Fitting a nanobody to the strands of UPF0235 protein DRN01_01030

The site on this Thermoplasmata protein, DRN01_01030, mixes greasy isoleucine, methionine and leucine side chains with lysines, an arginine and glutamates, mostly on strands and nearby loops. A binder has to cover the hydrocarbon without stranding the charges and polar backbone groups beside it. Nothing here is measured: all structures and binding effects are computational predictions.

Target sequence: MTNVDDSIGESMEGVTLKIHVSTNSKKNLFPAGYDEWRKSIEIHVTQPPQDNKANKEIIQIISNFFNTKTENVKIISGKSSREKRIMVLSMSKKEVIDKLRGAFDELQ

Starting nanobody: QVQLQESGGGLVQAGGSLRLSCVASGRSVSALLTVWFRQAPGKERKFVAAIDNKETTYAESVKGRFTISRDNAKNTVHLQMNSLKPEDTAVYYCHSLDYETEKWYWGKGTQVTVSS

This is the structural model for those sequences.
């Protein structure tokens, strides 16, 4: 499988994810794959790269995937970049990895 | 290796202002992603604000009242807190991610008490 662990950091408050964003996609998809070179989880969004729209969509997609409130999902780095760090509060690293690996298995 | 120390907390009346400082040593604040969290008694820590270079992010509850900024010359991140409310009462912590090592560091916190 992928080395998704390399995209996930632990903080005292939850986990951080490194993500790479593809805008103007045909449909929303998260996780959409794993970039081994960037050590980042791929996300596809339908919105154009304008920060407000794509960023709001990213937060919604990720919060839905983890079954958590949108207030628990924050873009803490890279708001104007396709390379972002997302903080997901109140989740353990194990919970996050387990859900991501399950979703990656469905992509194969 | 990175050390963080918060200061600037205290007692203030509702509607007042405080300015918190998070002084870093061992690494330039320009190489850190710095996040302020707060924790009220008996509650979970909550995100307040983050700064990464010139990019800032705020919790909805503090937008328009709080401003996070960075002073590279003093190696310090500030949190300017205006129009304070009793709900802002908490211990405020700065946490920083060192991009080079990808390790998180944190301070011991500073108490902010807003009286009604």

Numbering runs sequentially along each chain, with no antibody scheme. Every substitution is in the nanobody, and each mutant is made from and compared with the best design so far, the parent.

1. Consider Tyr99Thr in CDR3, which tends to improve predicted binding. The tyrosine hydrogen-bonds to target Ser77 and lies against target Arg85, whereas threonine only grazes Arg85. Nanobody Thr57 gains a hydrogen bond to target Lys79, so a smaller residue may let the loops settle better, though the local contacts don't explain the gain. This mutant becomes the parent.

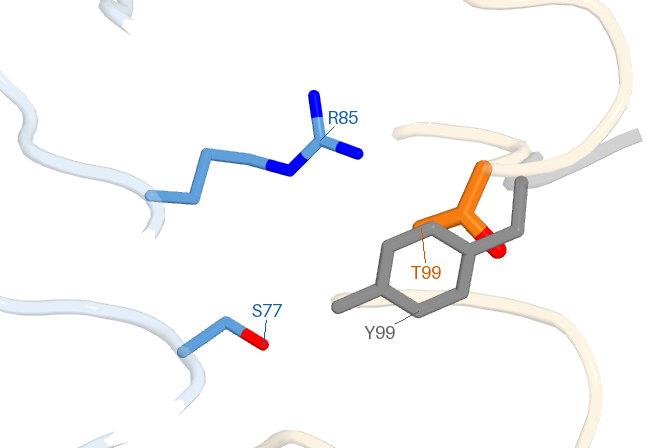
Tyr99Thr near target Ser77 and Arg85, with the old side chain gray, the new one orange and target residues blue. Only one of the repeated predictions is pictured each time, with dashes for its possible hydrogen bonds; only those that persist from model to model count as bonds in the text.

2. The interface with Asp52Asn in CDR2 plus Leu97Ile in CDR3 is predicted to be worse than the parent's. Asparagine keeps the hydrogen bond to target Ser77, but isoleucine gives up leucine's contact with target Arg85 and just brushes Thr16 and Ile76. That makes position 97 a suspect, although this pair cannot separate the two effects.

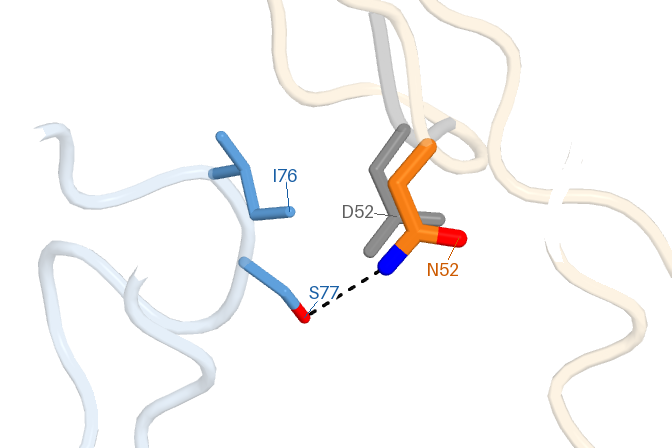
Asp52Asn beside target Ile76 and Ser77.

3. Ala59Val in CDR2 is expected to leave binding as is. Both side chains make only glancing contact with target Lys74, so the extra methyl groups probably find little to cover. The parent stays.

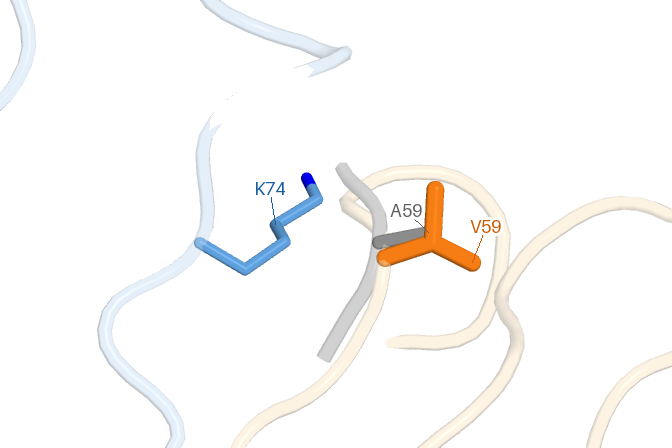
Ala59Val beside target Lys74.

4. Versus the parent, Asp52His is predicted to bind about equally well. Histidine preserves the hydrogen bond to target Ser77 and also rests against that residue. The negative charge appears dispensable here, but with no gain the aspartate stays.

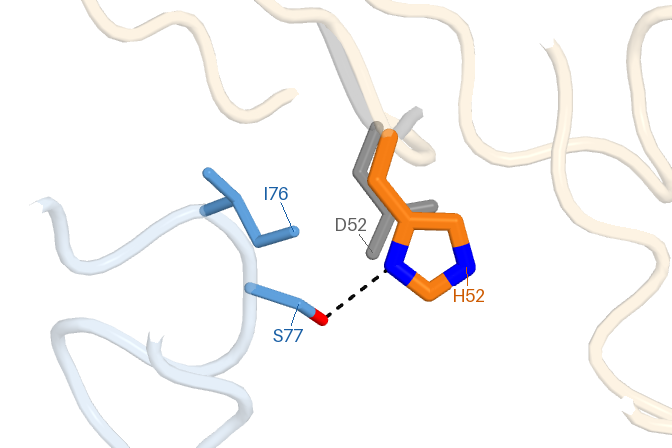
Asp52His beside target Ile76 and Ser77.

5. Predicted affinity after Thr57Arg in CDR2 is reduced. Arginine keeps the hydrogen bond to the backbone of target Ile75 and adds packing, but replaces a hydrogen bond to target Lys79 with a close approach of two positive charges. Repulsion is a plausible cause, and nanobody Ala50 and Asp52 also lose their contacts with target Ile76 and Ser77.

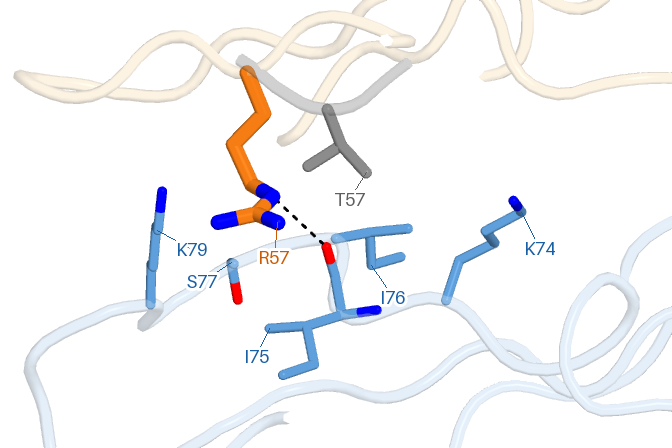
Thr57Arg among target Lys74, Ile75, Ile76, Ser77 and Lys79.

6. As far as predicted binding goes, Leu33Tyr in CDR1 is strongly detrimental. Leucine makes a hydrophobic contact with target Ile76, while the tyrosine mutant yields no reliable complex to inspect. The long, rigid phenol may simply not fit there.

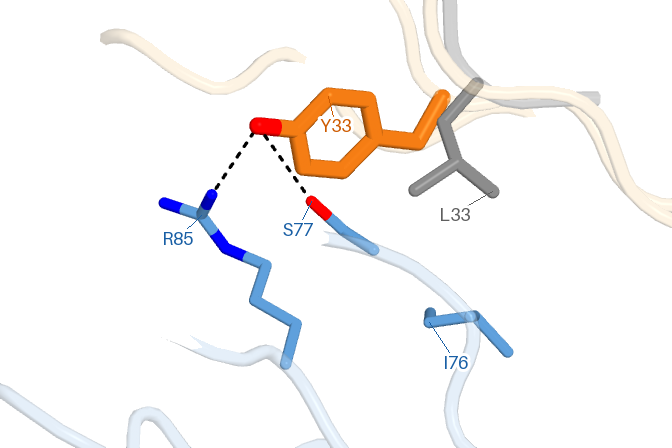
Leu33Tyr near target Ile76, Ser77 and Arg85.

7. Consider Glu102Ala in CDR3, which tends to worsen modelled binding. Glutamate forms a salt bridge with target Arg85, and alanine makes no consistent contact with the target. With no other contacts changing, the lost charge pair is the likely reason.

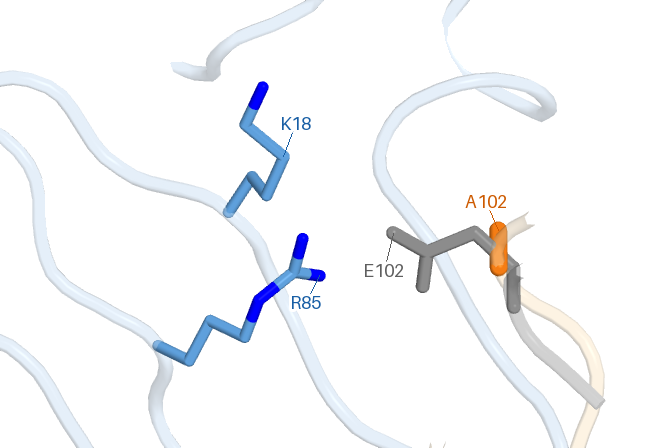
Glu102Ala near target Lys18 and Arg85.

8. The interface with Trp104Thr in CDR3 is predicted to be about as good as the parent's. The indole's contacts with target Ser11 and Met87 give way to a hydrogen bond to the backbone of target Glu10, and nanobody His95 shifts from target Met12 and Glu13 to Ser11. These exchanges seem to cancel, and tryptophan stays.

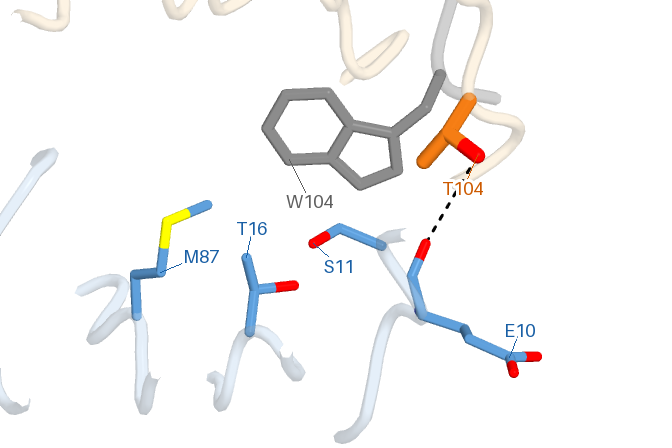
Trp104Thr among target Glu10, Ser11, Thr16 and Met87.

9. Ala50Phe in CDR2 is expected to weaken binding greatly. Alanine sits against target Ile76, and phenylalanine reaches Ile75 as well. However, nanobody Thr57 loses its hydrogen bond to the Ile75 backbone, and Glu55 leaves target Gly78. The ring probably wedges CDR2 away from the strand.

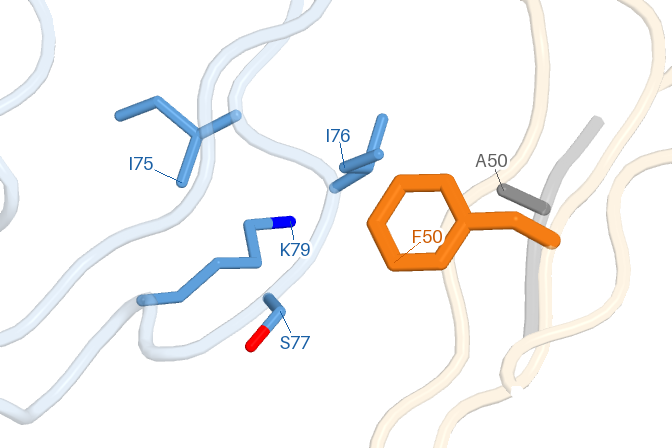
Ala50Phe near target Ile75, Ile76, Ser77 and Lys79.

10. Versus the parent, Glu55Ser in CDR2 binds about equally well in the model. Glutamate hydrogen-bonds to the backbone of target Gly78 and Lys79, and serine retains only the Lys79 bond. Nanobody Asp52 picks up the one to Gly78, which may compensate. The substitution is not kept.

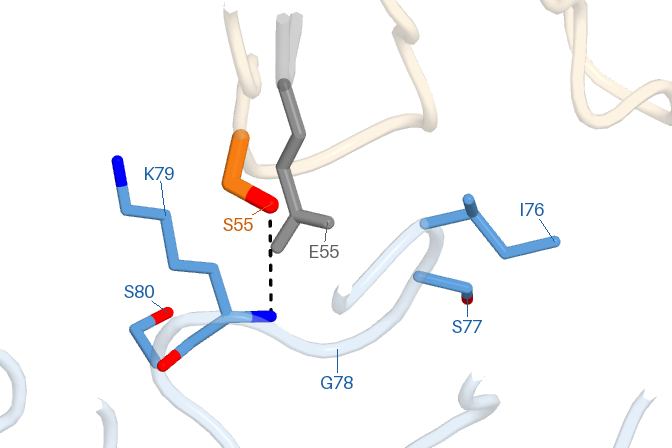
Glu55Ser beside the target stretch from Ile76 to Ser80.

11. Predicted affinity after Thr57Glu is essentially unchanged. Glutamate makes a salt bridge with target Lys79 but gives up threonine's hydrogen bonds to that lysine and the Ile75 backbone, apparently an even trade. Negative charge suits this spot better than positive, yet threonine stays.

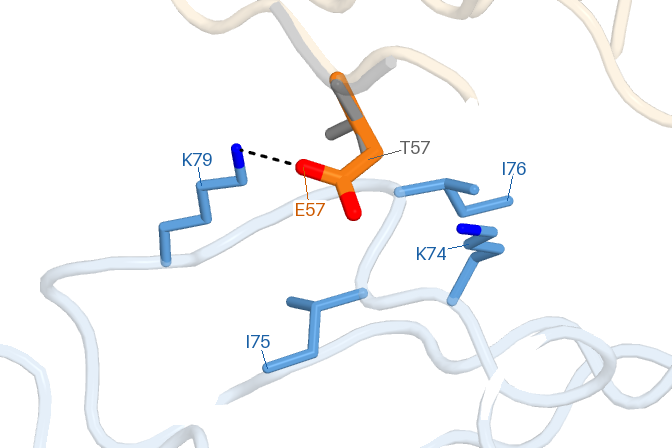
Thr57Glu near target Lys74, Ile75, Ile76 and Lys79.

12. As far as computed binding goes, Asp52Leu is neutral. The hydrogen bond to target Ser77 becomes a plain steric contact, while framework Phe47 gains contact with target Met87 and Leu89 and a few other contacts lapse. So the hydrogen bond also seems replaceable, and the parent stands.

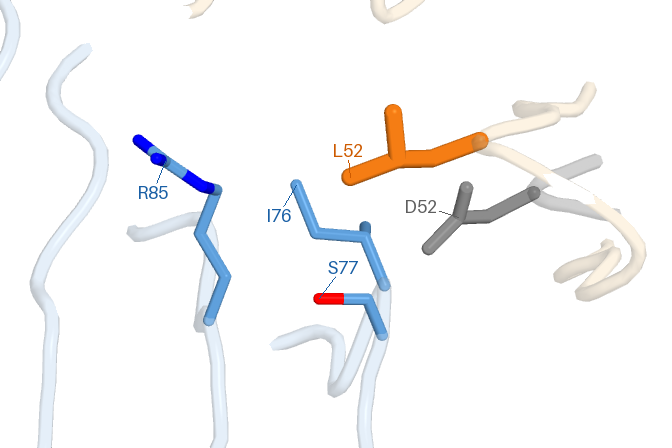
Asp52Leu near target Ile76, Ser77 and Arg85.

13. Consider Leu33Arg, which tends to worsen predicted binding severely. Leucine's contact with target Ile76 has no counterpart to examine, because the mutant cannot be placed with confidence. A charge beside that hydrocarbon and near target Arg85 would be costly, though excess length could explain both this result and the tyrosine one.

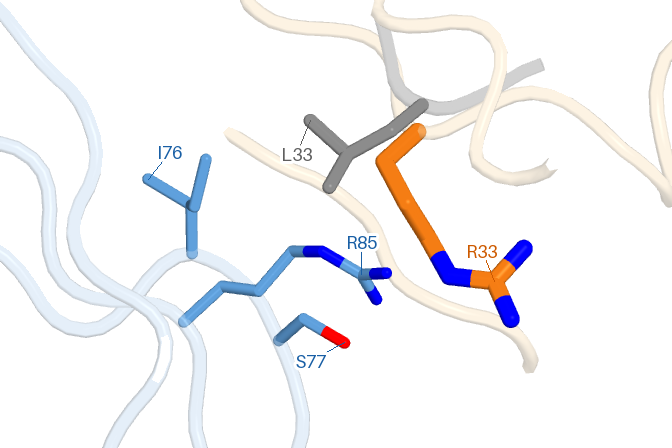
Leu33Arg near target Ile76, Ser77 and Arg85.

14. The interface with Glu55Phe plus Tyr58Phe, both in CDR2, is predicted to be better than the parent's. Phe55 lies along target Ile75, Ile76, Ser77 and Gly78, while position 58 skims target Lys74 as before. Hydrogen bonds from nanobody positions 55, 56 and 57 are lost, so broad packing seems to outweigh them. The contacts point to Phe55, but neither substitution is tested alone. Both enter the new parent.

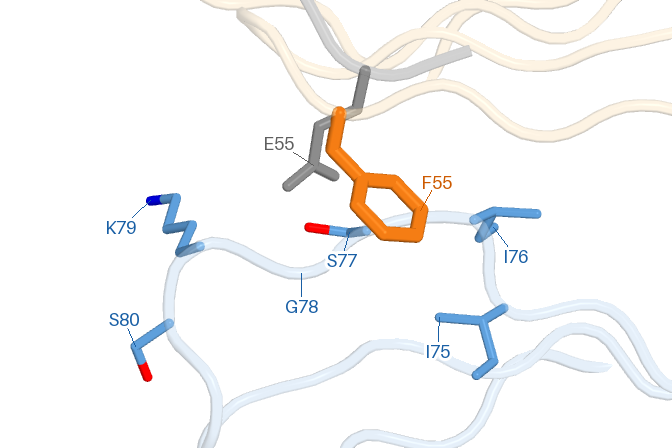
Glu55Phe beside the target stretch from Ile75 to Ser80.

15. Leu97Lys is expected to weaken binding greatly. Leucine lies against target Arg85, and with lysine no trustworthy binding mode emerges. Putting a positive charge next to that arginine, while losing leucine's shape, is a plausible cause.

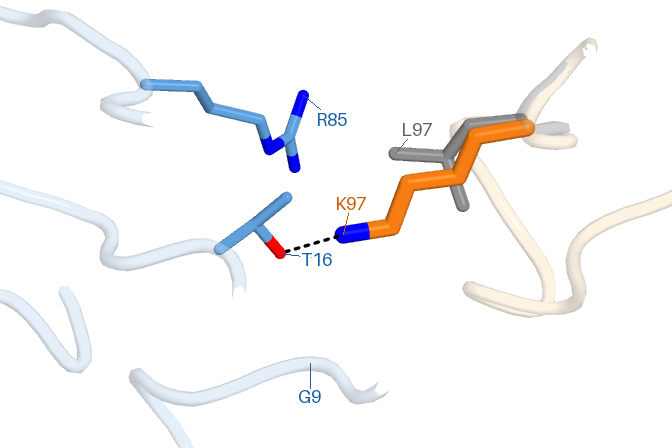
Leu97Lys near target Gly9, Thr16 and Arg85.

16. Versus the parent, Leu97Ile alone is predicted to bind far worse. Isoleucine again loses target Arg85 and scarcely reaches Thr16, and nanobody Phe55 slips off target Gly78. Since the isomers are similarly hydrophobic, shape is the likely issue: isoleucine branches closer to the backbone. This supports the suspicion from mutant 2, though the parent differs.

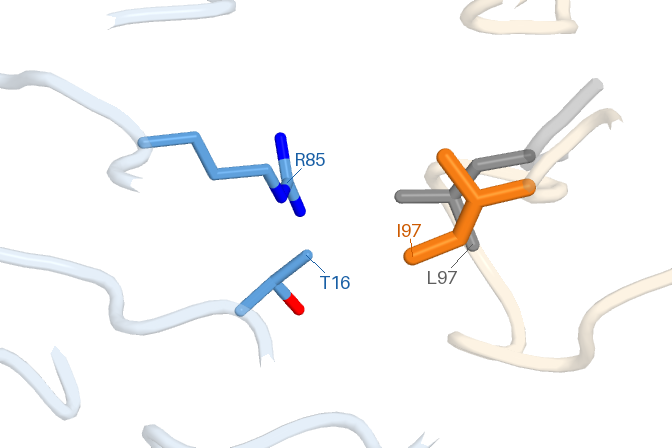
Leu97Ile near target Thr16 and Arg85.

17. Predicted affinity after Leu33Ile is improved. Isoleucine keeps the contact with target Ile76 and adds one with Ser77. Here the earlier branch seems to fit the strand more closely, without the length of tyrosine or arginine. This mutant becomes the parent.

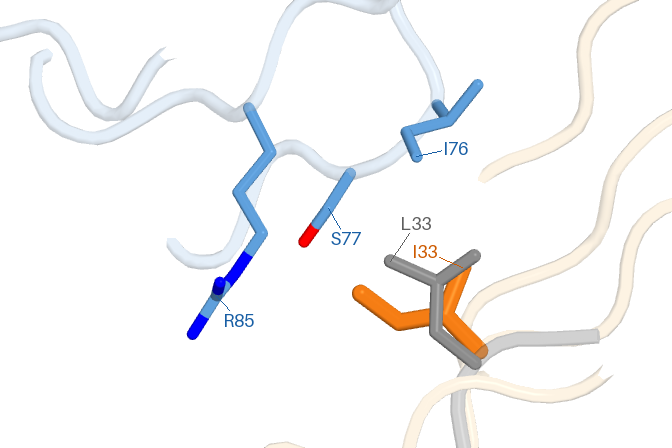
Leu33Ile near target Ile76, Ser77 and Arg85.

18. As far as predicted binding goes, Asp52Tyr is strongly detrimental. Aspartate touches and hydrogen-bonds to target Ser77, while the tyrosine mutant gives no dependable complex. Histidine and leucine are tolerated in an earlier parent, so tyrosine may exceed the available room, perhaps more so with Phe55 and Ile33 in place.

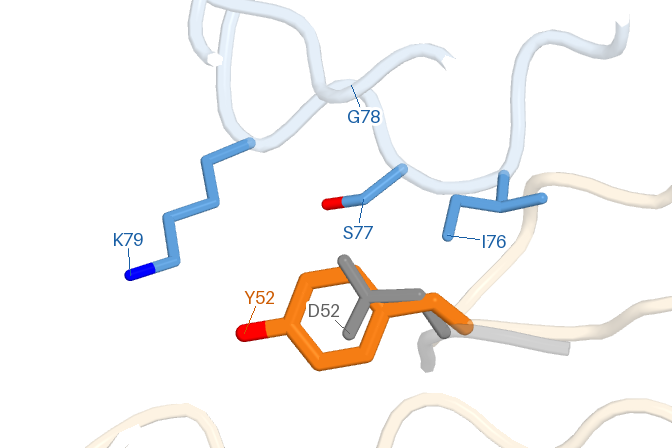
Asp52Tyr beside target Ile76, Ser77, Gly78 and Lys79.

The best design overall is mutant 17, carrying Leu33Ile, Glu55Phe, Tyr58Phe and Tyr99Thr. It is predicted to bind far better than the starting nanobody, and its interface is modelled with confidence.

Final nanobody: QVQLQESGGGLVQAGGSLRLSCVASGRSVSALITVWFRQAPGKERKFVAAIDNKFTTFAESVKGRFTISRDNAKNTVHLQMNSLKPEDTAVYYCHSLDTETEKWYWGKGTQVTVSS

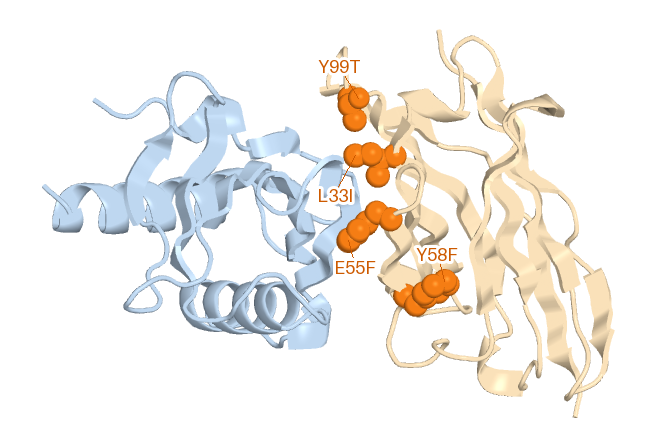
The final complex, with the target pale blue, the nanobody pale orange and side chains that differ from the start as orange spheres.

The predictions favor a binder that fits closely along target Ile75 to Gly78. That means a compact aliphatic residue at nanobody position 33, preferably isoleucine, a small one at 50, and a moderately sized one at 52, polar or not. Phenylalanine at 55, tested together with Phe58, covers this stretch, and Thr57 hydrogen-bonds to its backbone in the final model.

At target Arg85, the predictions favor leucine at nanobody position 97, a glutamate at 102 for the salt bridge, and threonine over tyrosine at 99. Framework Phe37, Arg45, Phe47 and Trp106, with His95 of CDR3, complete the interface around target Met12, Glu13, Lys74, Met87 and Leu89, but their requirements are untested. Positions 59 and 104 each accept the one alternative tried.

The things to avoid, on these predictions, are large aromatic side chains at 33, 50 and 52, positive charges at 33, 57 and 97, and isoleucine in place of Leu97.